User: The target is the bacterial preprotein translocase subunit SecB.
Target sequence: MKISPLQLVHLAFRRVHVAVDVDHMEVAQQDGADAHSMLEGVLIKSEVGVTLLEEDDPRGVPYLVTLRVCIDNVHGEDDRDRRFSPYLIDIEAGGKIVLGKGSERLGDPEDLIAVNGPALLWSAIRDQVANLTARMPLGYAMLPSVNFFDLKKARPAPPIPAPESALAAPVTKRKRASKAATPQP
Starting binder: MSLRISIIHYEGIQLIRVRNLDPDKPEAVVAVFDEEGKATVLRAKTKEEIAELDALYEELKRRFR

This is the structural model for those sequences.
């Protein structure tokens, strides 16, 4: 194992709400239901905040990252078979994350924090959901495992010029143009 | 840097909006990822373009609600 250049140095939950959705309890009571299957395929709404802090930190560059995860069973107008969650979930975590010196070797600092910051908070929220539901009538539930790699493509960073060296490089799934590959720094 | 990122995920499809909240660099992005991971990405930098992109995001979001 190797110590990460991103260190979560403070974590707090700003909102914690979990309840049984009485209109959809039957999803959890089906034969073969388990903690994972109860939330498999449900509609998930997330809000991420990433803020560079103006304070000095001797450990590196400090960011405030926030993640709010919401499952509210409010679906779109489509008539397709939408999966309902047996639990309503609204949880927000905030963390101070310090990006350590030397991390520039791993990639763009803004990509590193936008991808990995929310992932650290997702794990904390997933654990909270499991803990809170463990004593609820339908039993403990687990959020799915996720990654935030697609945020690299949606971030409003200035475009990096496409150097001619990309044409001379080995064909390695075009580092930033590769969508489905896990190619990103 | 100050970003606000909204994500709606269902069955491998994603609708993402990113706003740069830095008053010196206002910018918005709306991205849709299909279940194969193919991205359609729209960017806006002027106040007018950002307002148009926000309206598009709200319309797309209504389809997910």
């Amino acid at each position: 194992m190797k110590i990460s250049p991103l260190q979560l140095v403070h974590l707090a939950f700003r909102r914690v709400h979990v309840a049984v959705d009485v209109d959809h309890m039957e999803v959890a009571q089906q034969d073969g239901a388990d903690a994972h299957s109860m939330l498999e395929g449900v509609l998930i709404k997330s809000e991420v905040g990433v803020t560079l802090l103006e304070e000095d930190d001797p450990r590196g560059v400090p960011y405030l990252v926030t993640l709010r995860v919401c499952i509210d069973n409010v679906h779109g107008e489509d008539d397709r078979d939408r999966r309902f969650s047996p639990y309503l979930i609204d949880i927000e975590a905030g963390g101070k994350i310090v990006l350590g010196k030397g991390s520039e070797r791993l990639g763009d600092p803004e990509d590193l924090i936008a991808v990995n910051g929310p992932a650290l908070l997702w794990s904390a929220i997933r654990d909270q959901v499991a803990n809170l539901t463990a004593r609820m009538p339908l039993g403990y539930a687990m959020l799915p495992s996720v990654n935030f790699f697609d945020l690299k493509k949606a971030r409003p960073a200035p475009p990096i010029p496409a150097p001619e060296s990309a044409l001379a490089a080995p064909v390695t799934k075009r580092k930033r143009a590769s969508k489905a590959a896990t190619p990103q720094p | 840097m100050s970003l606000r990122i909204s994500i709606i995920h269902y069955e491998g499809i994603q609708l993402i909006r990113v706003r740069n909240l830095d008053p010196d660099k206002p910018e918005a992005v709306v991205a849709v990822f299909d279940e194969e991971g193919k991205a359609t990405v729209l960017r806006a930098k002027t106040k007018e373009e950002i307002a148009e992109l926000d309206a598009l995001y709200e319309e797309l979001k209504r389809r997910f609600r």

Advisor: All structures and binding effects here are predictions and may be mistaken.

User: Step 1 is Y10->F, in the binder's first strand. What happens?

Advisor: The predicted effect is negative. F10 lies against the target's V42, L43 and R82 just as Y10 does. The missing hydroxyl may matter beside the polar R82, but the contacts show no loss to explain the result. The starting design remains the current lead.

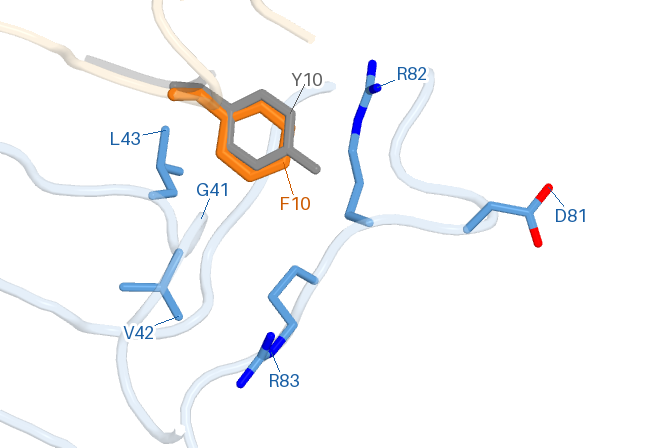
Y10->F near the target's V42, L43 and R82, with the old side chain gray, the new one orange and target residues blue. In every panel, a dashed line is a polar contact in that particular model; the description keeps to bonds found in a majority of the models.

User: What about I7->V + R62->Y, in the first strand and the helix?

Advisor: This pair is expected to hurt a great deal, so neither edit is kept. V7 retains the backbone hydrogen bond to the target's S46 but loses isoleucine's contact with F148. Y62 rests against the target's E77, which R62 only grazes. The shorter valine may leave a hydrophobic gap, though either edit could be responsible.

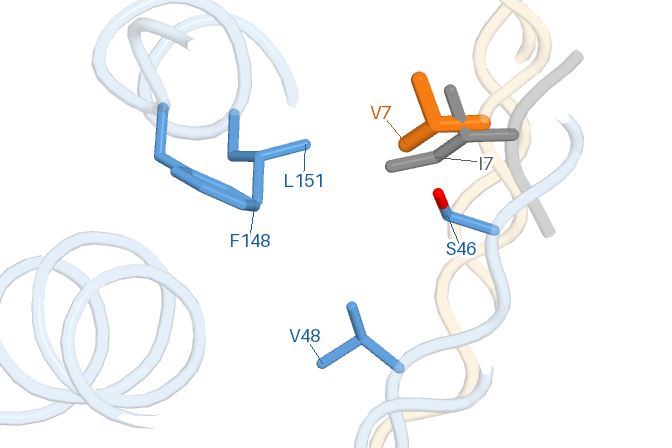
I7->V with the target's S46, V48, F148 and L151.

User: And I7->Q by itself?

Advisor: It is expected to be a much weaker binder and is dropped. Q7 adds a hydrogen bond to the target's S46 but gives up the contact with F148, and the binder's Q14 loses its hydrogen bond to the target's D150. A polar amide is probably a poor replacement for a hydrocarbon beside that aromatic ring.

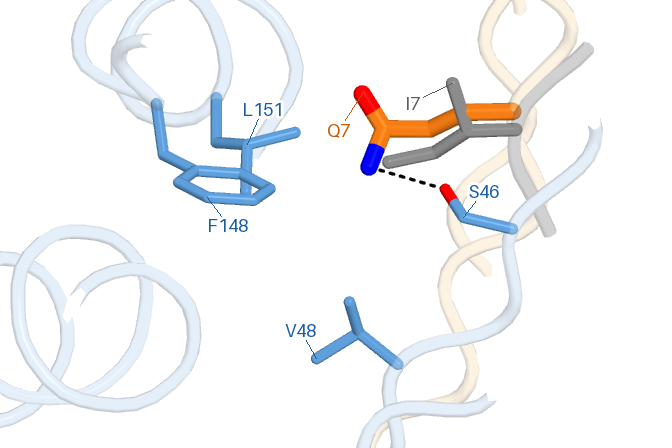
I7->Q beside the target's S46, V48, F148 and L151.

User: How does I7->L compare with the current lead?

Advisor: The predicted effect is strongly negative, and I7 stays. Leucine keeps both the backbone bond to the target's S46 and the contact with F148, yet the bond from binder Q14 to target D150 disappears again. Hydrophobicity alone seems insufficient. Isoleucine branches at its beta carbon, which suits a strand, and it reaches farther than valine, so this site may need both features.

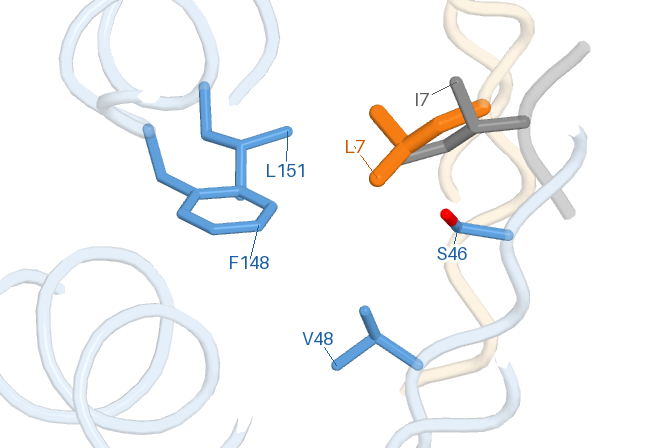
I7->L among the target's S46, V48, F148 and L151.

User: Step 5 is R4->H, earlier in that strand. What does it do?

Advisor: It is expected to hurt badly and is not carried forward. R4 lightly touches the target's E47 and V48, while H4 brushes S46 and E47, with the binder in a different pose. A long, positive side chain near the acidic E47 may help position the strand in a way that the shorter, mostly neutral histidine cannot.

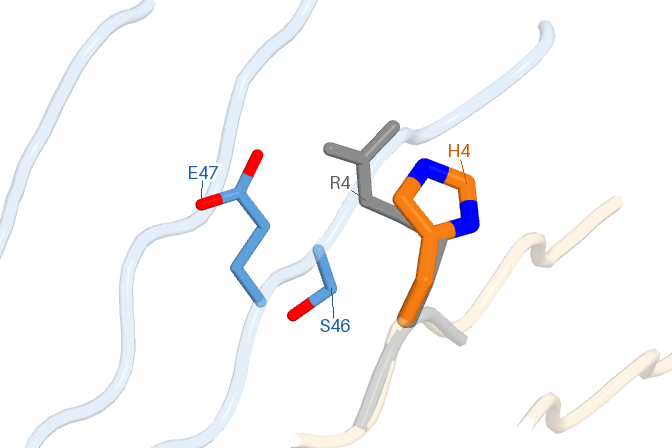
R4->H near the target's S46 and E47, with the old binder laid onto the new pose.

User: What comes of V18->F, in the binder's second strand?

Advisor: A weaker binder is expected, so V18 stays. Valine nestles against the target's A154 and P156, whereas phenylalanine meets R155 instead. Binder L3 also loses target P156, binder I7 loses target F148, and binder R43 loses its hydrogen bond to the target's K153 backbone. The ring may be too bulky, disturbing contacts beyond its own site.

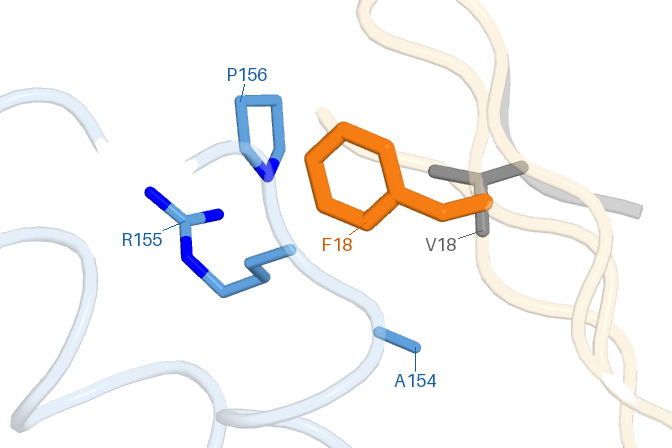
V18->F with the target's A154, R155 and P156.

User: How does S2->W + I8->Q fare, with both edits toward the binder's N-terminus?

Advisor: The predicted effect is very negative, and both are discarded. In the current lead, S2 skims the target's V50 and T51, and I8 sits against L43 and K45. The variant cannot be placed reliably, so its contacts are unknown. Added bulk at 2 or lost hydrophobicity at 8 could each be the cause.

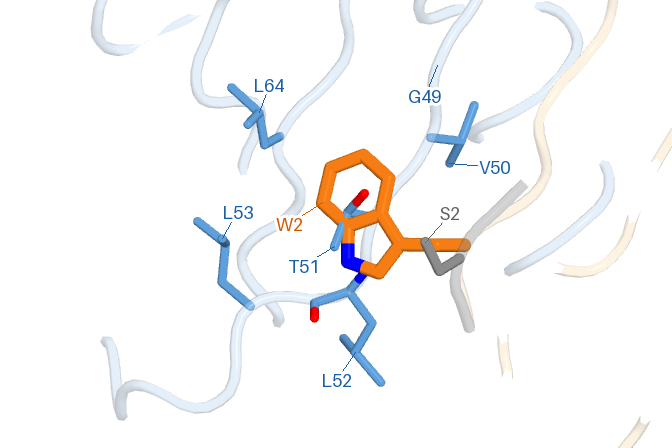
S2->W near the target's V50, T51 and L52, with the variant laid onto the earlier design's pose.

User: What about V18->D + R65->I, which includes the binder's C-terminal residue?

Advisor: This is expected to be a far weaker binder, and the current lead is unchanged. V18 covers the target's A154 and P156, while R65 makes light contact with H75, G76 and E77. No dependable pose emerges for the variant. Burying a charged aspartate against alanine and proline would plausibly be costly, but its effect cannot be separated from removing the arginine.

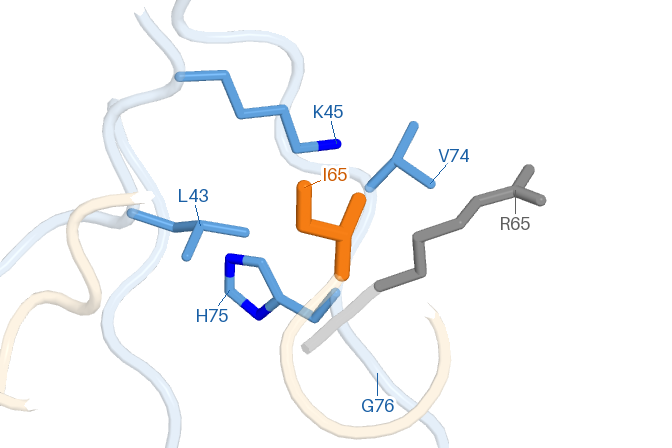
R65->I near the target's L43, K45, V74, H75 and G76, with the variant laid onto the earlier design's pose.

User: Step 9 is I8->V + K61->E, in the first strand and the helix. What is the result?

Advisor: The pair is expected to help, and this design becomes the current lead. V8 touches the target's L43 and K45 more lightly than I8 does. K61 has no consistent partner, but E61 just reaches the target's K45, bringing a negative charge near a positive one. Elsewhere, binder R4 forms a salt bridge with target E47, and binder Y10 gains contact with target H75. The charge reversal is a plausible explanation, though neither edit can take the credit alone.

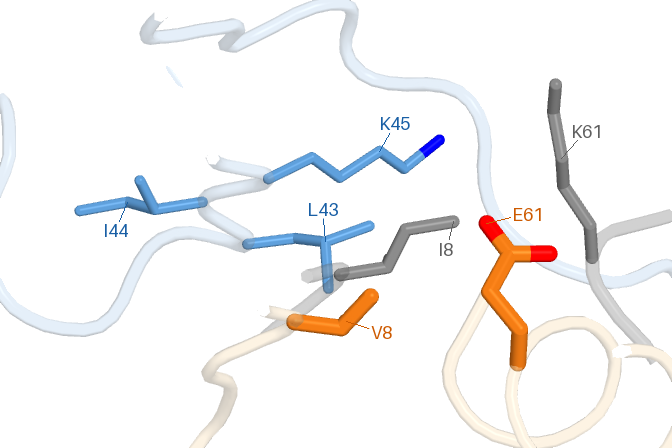
I8->V + K61->E with the target's L43, I44 and K45.

User: What does S6->T do, in the middle of the first strand?

Advisor: Its predicted effect is positive, so T6 joins V8 and E61 in the current lead. S6 hydrogen-bonds to the target's E47, while T6 only brushes K45, S46 and E47. However, binder V8 now settles against target L43, and binder E61 against target K45. Beta-branched threonine favors a strand conformation, so it may steady this segment enough to outweigh the lost bond.

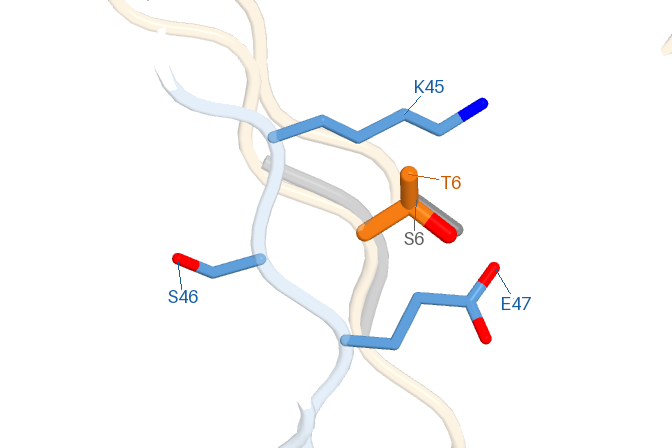
S6->T beside the target's K45, S46 and E47.

User: And F64->N, at the end of the binder's helix?

Advisor: That is expected to hurt severely, so F64 stays. In the current lead its backbone hydrogen-bonds to the target's R80, whereas N64 merely grazes R82. Binder V8 also loses its hold on the target's L43 and K45. Asparagine has the same backbone atoms, so the aromatic ring may act indirectly by keeping the helix end in position.

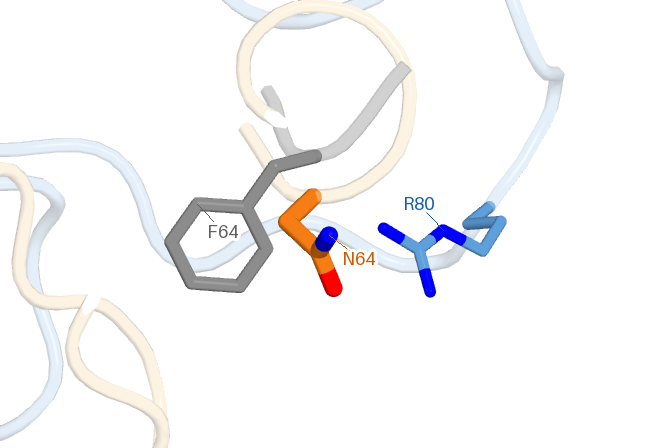
F64->N near the target's R80.

User: Step 12 is H9->Q + A44->G, in the first and fourth strands. How does it go?

Advisor: A much weaker binder is expected, and neither edit is retained. Q9 keeps histidine's backbone bond to the target's I44, and binder position 44 has no lasting target contact as alanine or glycine. The losses lie elsewhere, including the salt bridge that binder E61 makes with target K45 in the current lead. A flexible glycine could loosen the fold, but the contacts at the edited sites do not explain the result.

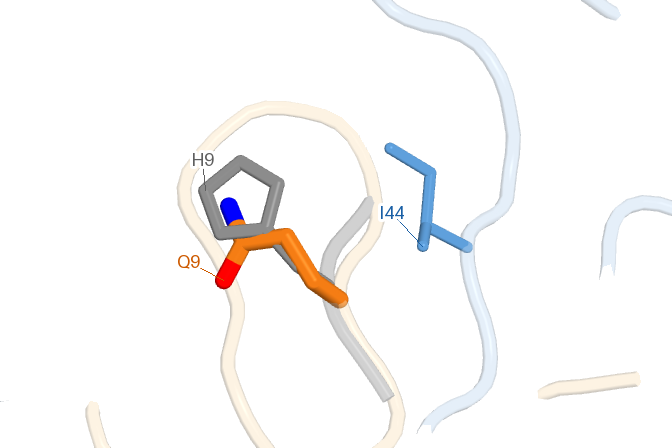
H9->Q beside the target's I44.

User: What happens with E61->L in the helix?

Advisor: The predicted effect is sharply negative, and E61 is kept. Glutamate lies against the target's K45 and forms that salt bridge, while leucine finds no consistent contact. Binder R65 also loses its contact with target L43 and its salt bridge to target D72. This single edit suggests that the charge pair helps anchor the binder's C-terminal end.

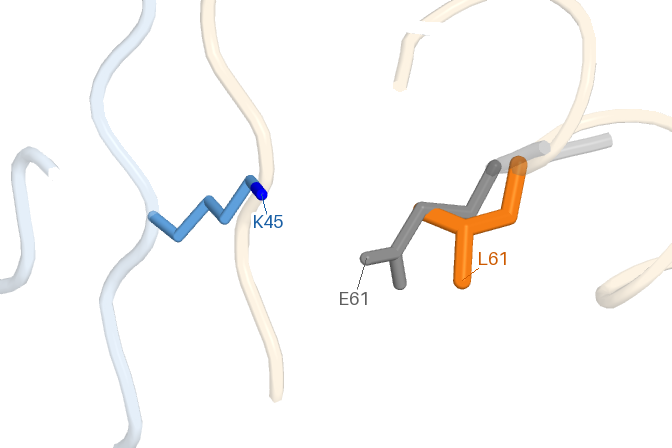
E61->L near the target's K45.

User: How about R4->T, back in the first strand?

Advisor: It is expected to be a far weaker binder and is set aside. R4 lightly touches the target's E47 and V48, but T4 reaches only V48. Farther along, binder I7 loses target F148, and binder V8 loses target L43 and K45. Threonine's strand preference is evidently not enough here. As with histidine, the loss of arginine's reach and charge may be what matters.

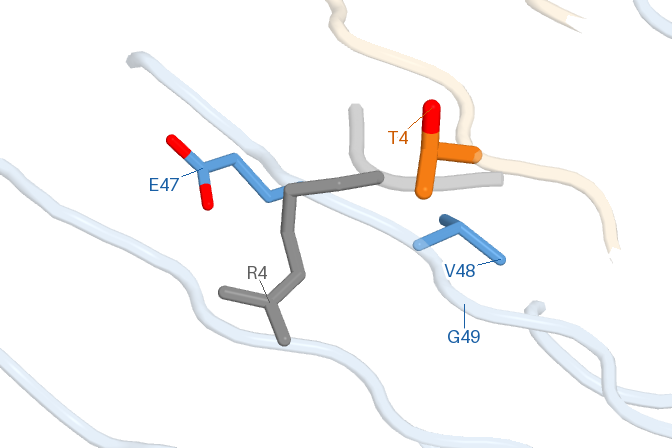
R4->T with the target's E47, V48 and G49.

User: What does V18->I do in the second strand?

Advisor: The predicted effect is about neutral, so the current lead keeps V18. Isoleucine retains contact with the target's A154 and trades P156 for R155. Binder I7 gains target L151, while binder L3 loses target P156 and binder R43 loses its bond to target K153. The site seems to tolerate an extra methyl group better than an aromatic ring.

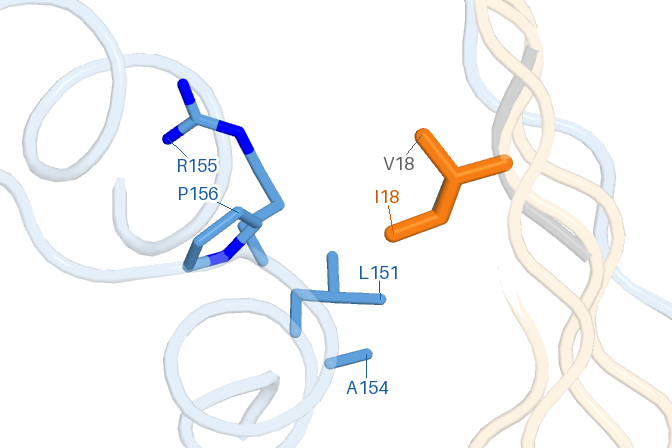
V18->I among the target's L151, A154, R155 and P156.

User: And L3->N + F33->K, in the first and third strands?

Advisor: Together they are expected to hurt greatly, and both are dropped. L3 makes a backbone bond to the target's V50 and rests against P156, while F33 lies across D150 and K153. The variant's placement is too uncertain to show new contacts. Both edits remove hydrophobic surface, and K33 could be repelled by the target's K153, but their shares are unknown.

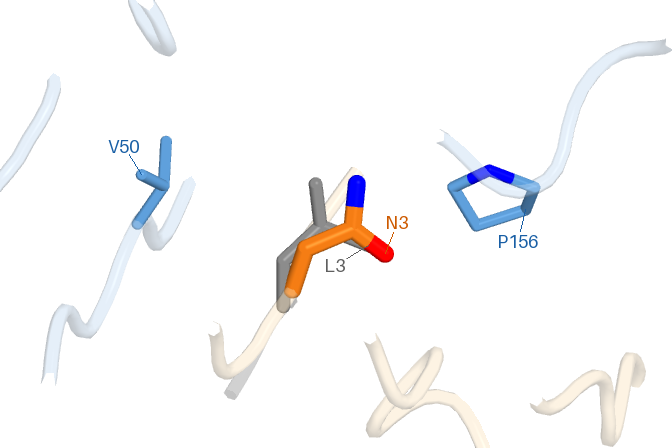
L3->N near the target's V50 and P156, with the variant laid onto the earlier design's pose.

User: Which design is best overall?

Advisor: The design from step 10, carrying S6->T + I8->V + K61->E, is expected to be a much stronger binder than the start, and its interface is predicted with confidence.
Final sequence: MSLRITIVHYEGIQLIRVRNLDPDKPEAVVAVFDEEGKATVLRAKTKEEIAELDALYEELERRFR

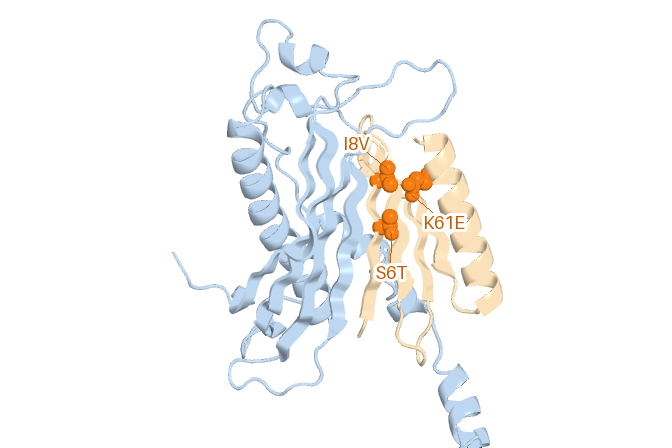
The whole final complex, with the target pale blue, the binder pale orange and side chains that differ from the start as orange spheres.

User: What does this target want from a binder?

Advisor: The predictions favor a strand that pairs with the target's own, with backbone bonds from binder positions 1, 3, 5, 7 and 9 to the target's L52, V50, V48, S46 and I44. Hydrophobic side chains line it: binder L3 meets target P156, binder I5 meets target V48 and L151, and binder I7 meets target F148. Isoleucine is preferred at 7, arginine at 4, threonine at 6 and tyrosine at 10, and valine at 8 is compatible with the best design.

A second patch covers the target's D150 to P159. It uses the binder's hydrophobic I16, V18, V29 and F33, with hydrogen bonds from binder Q14 and R43. Position 18 suits a compact aliphatic side chain, either valine or isoleucine.

At the binder's C-terminal end, the predictions favor glutamate at 61 facing the target's K45, and phenylalanine at 64. The binder's R65 adds a salt bridge to the target's D72.

They argue against leucine or glutamine at 7, histidine or threonine at 4, phenylalanine at 10 or 18, leucine at 61 and asparagine at 64. More broadly, they discourage swapping hydrophobic contact residues for polar ones, though much of that evidence comes from paired edits.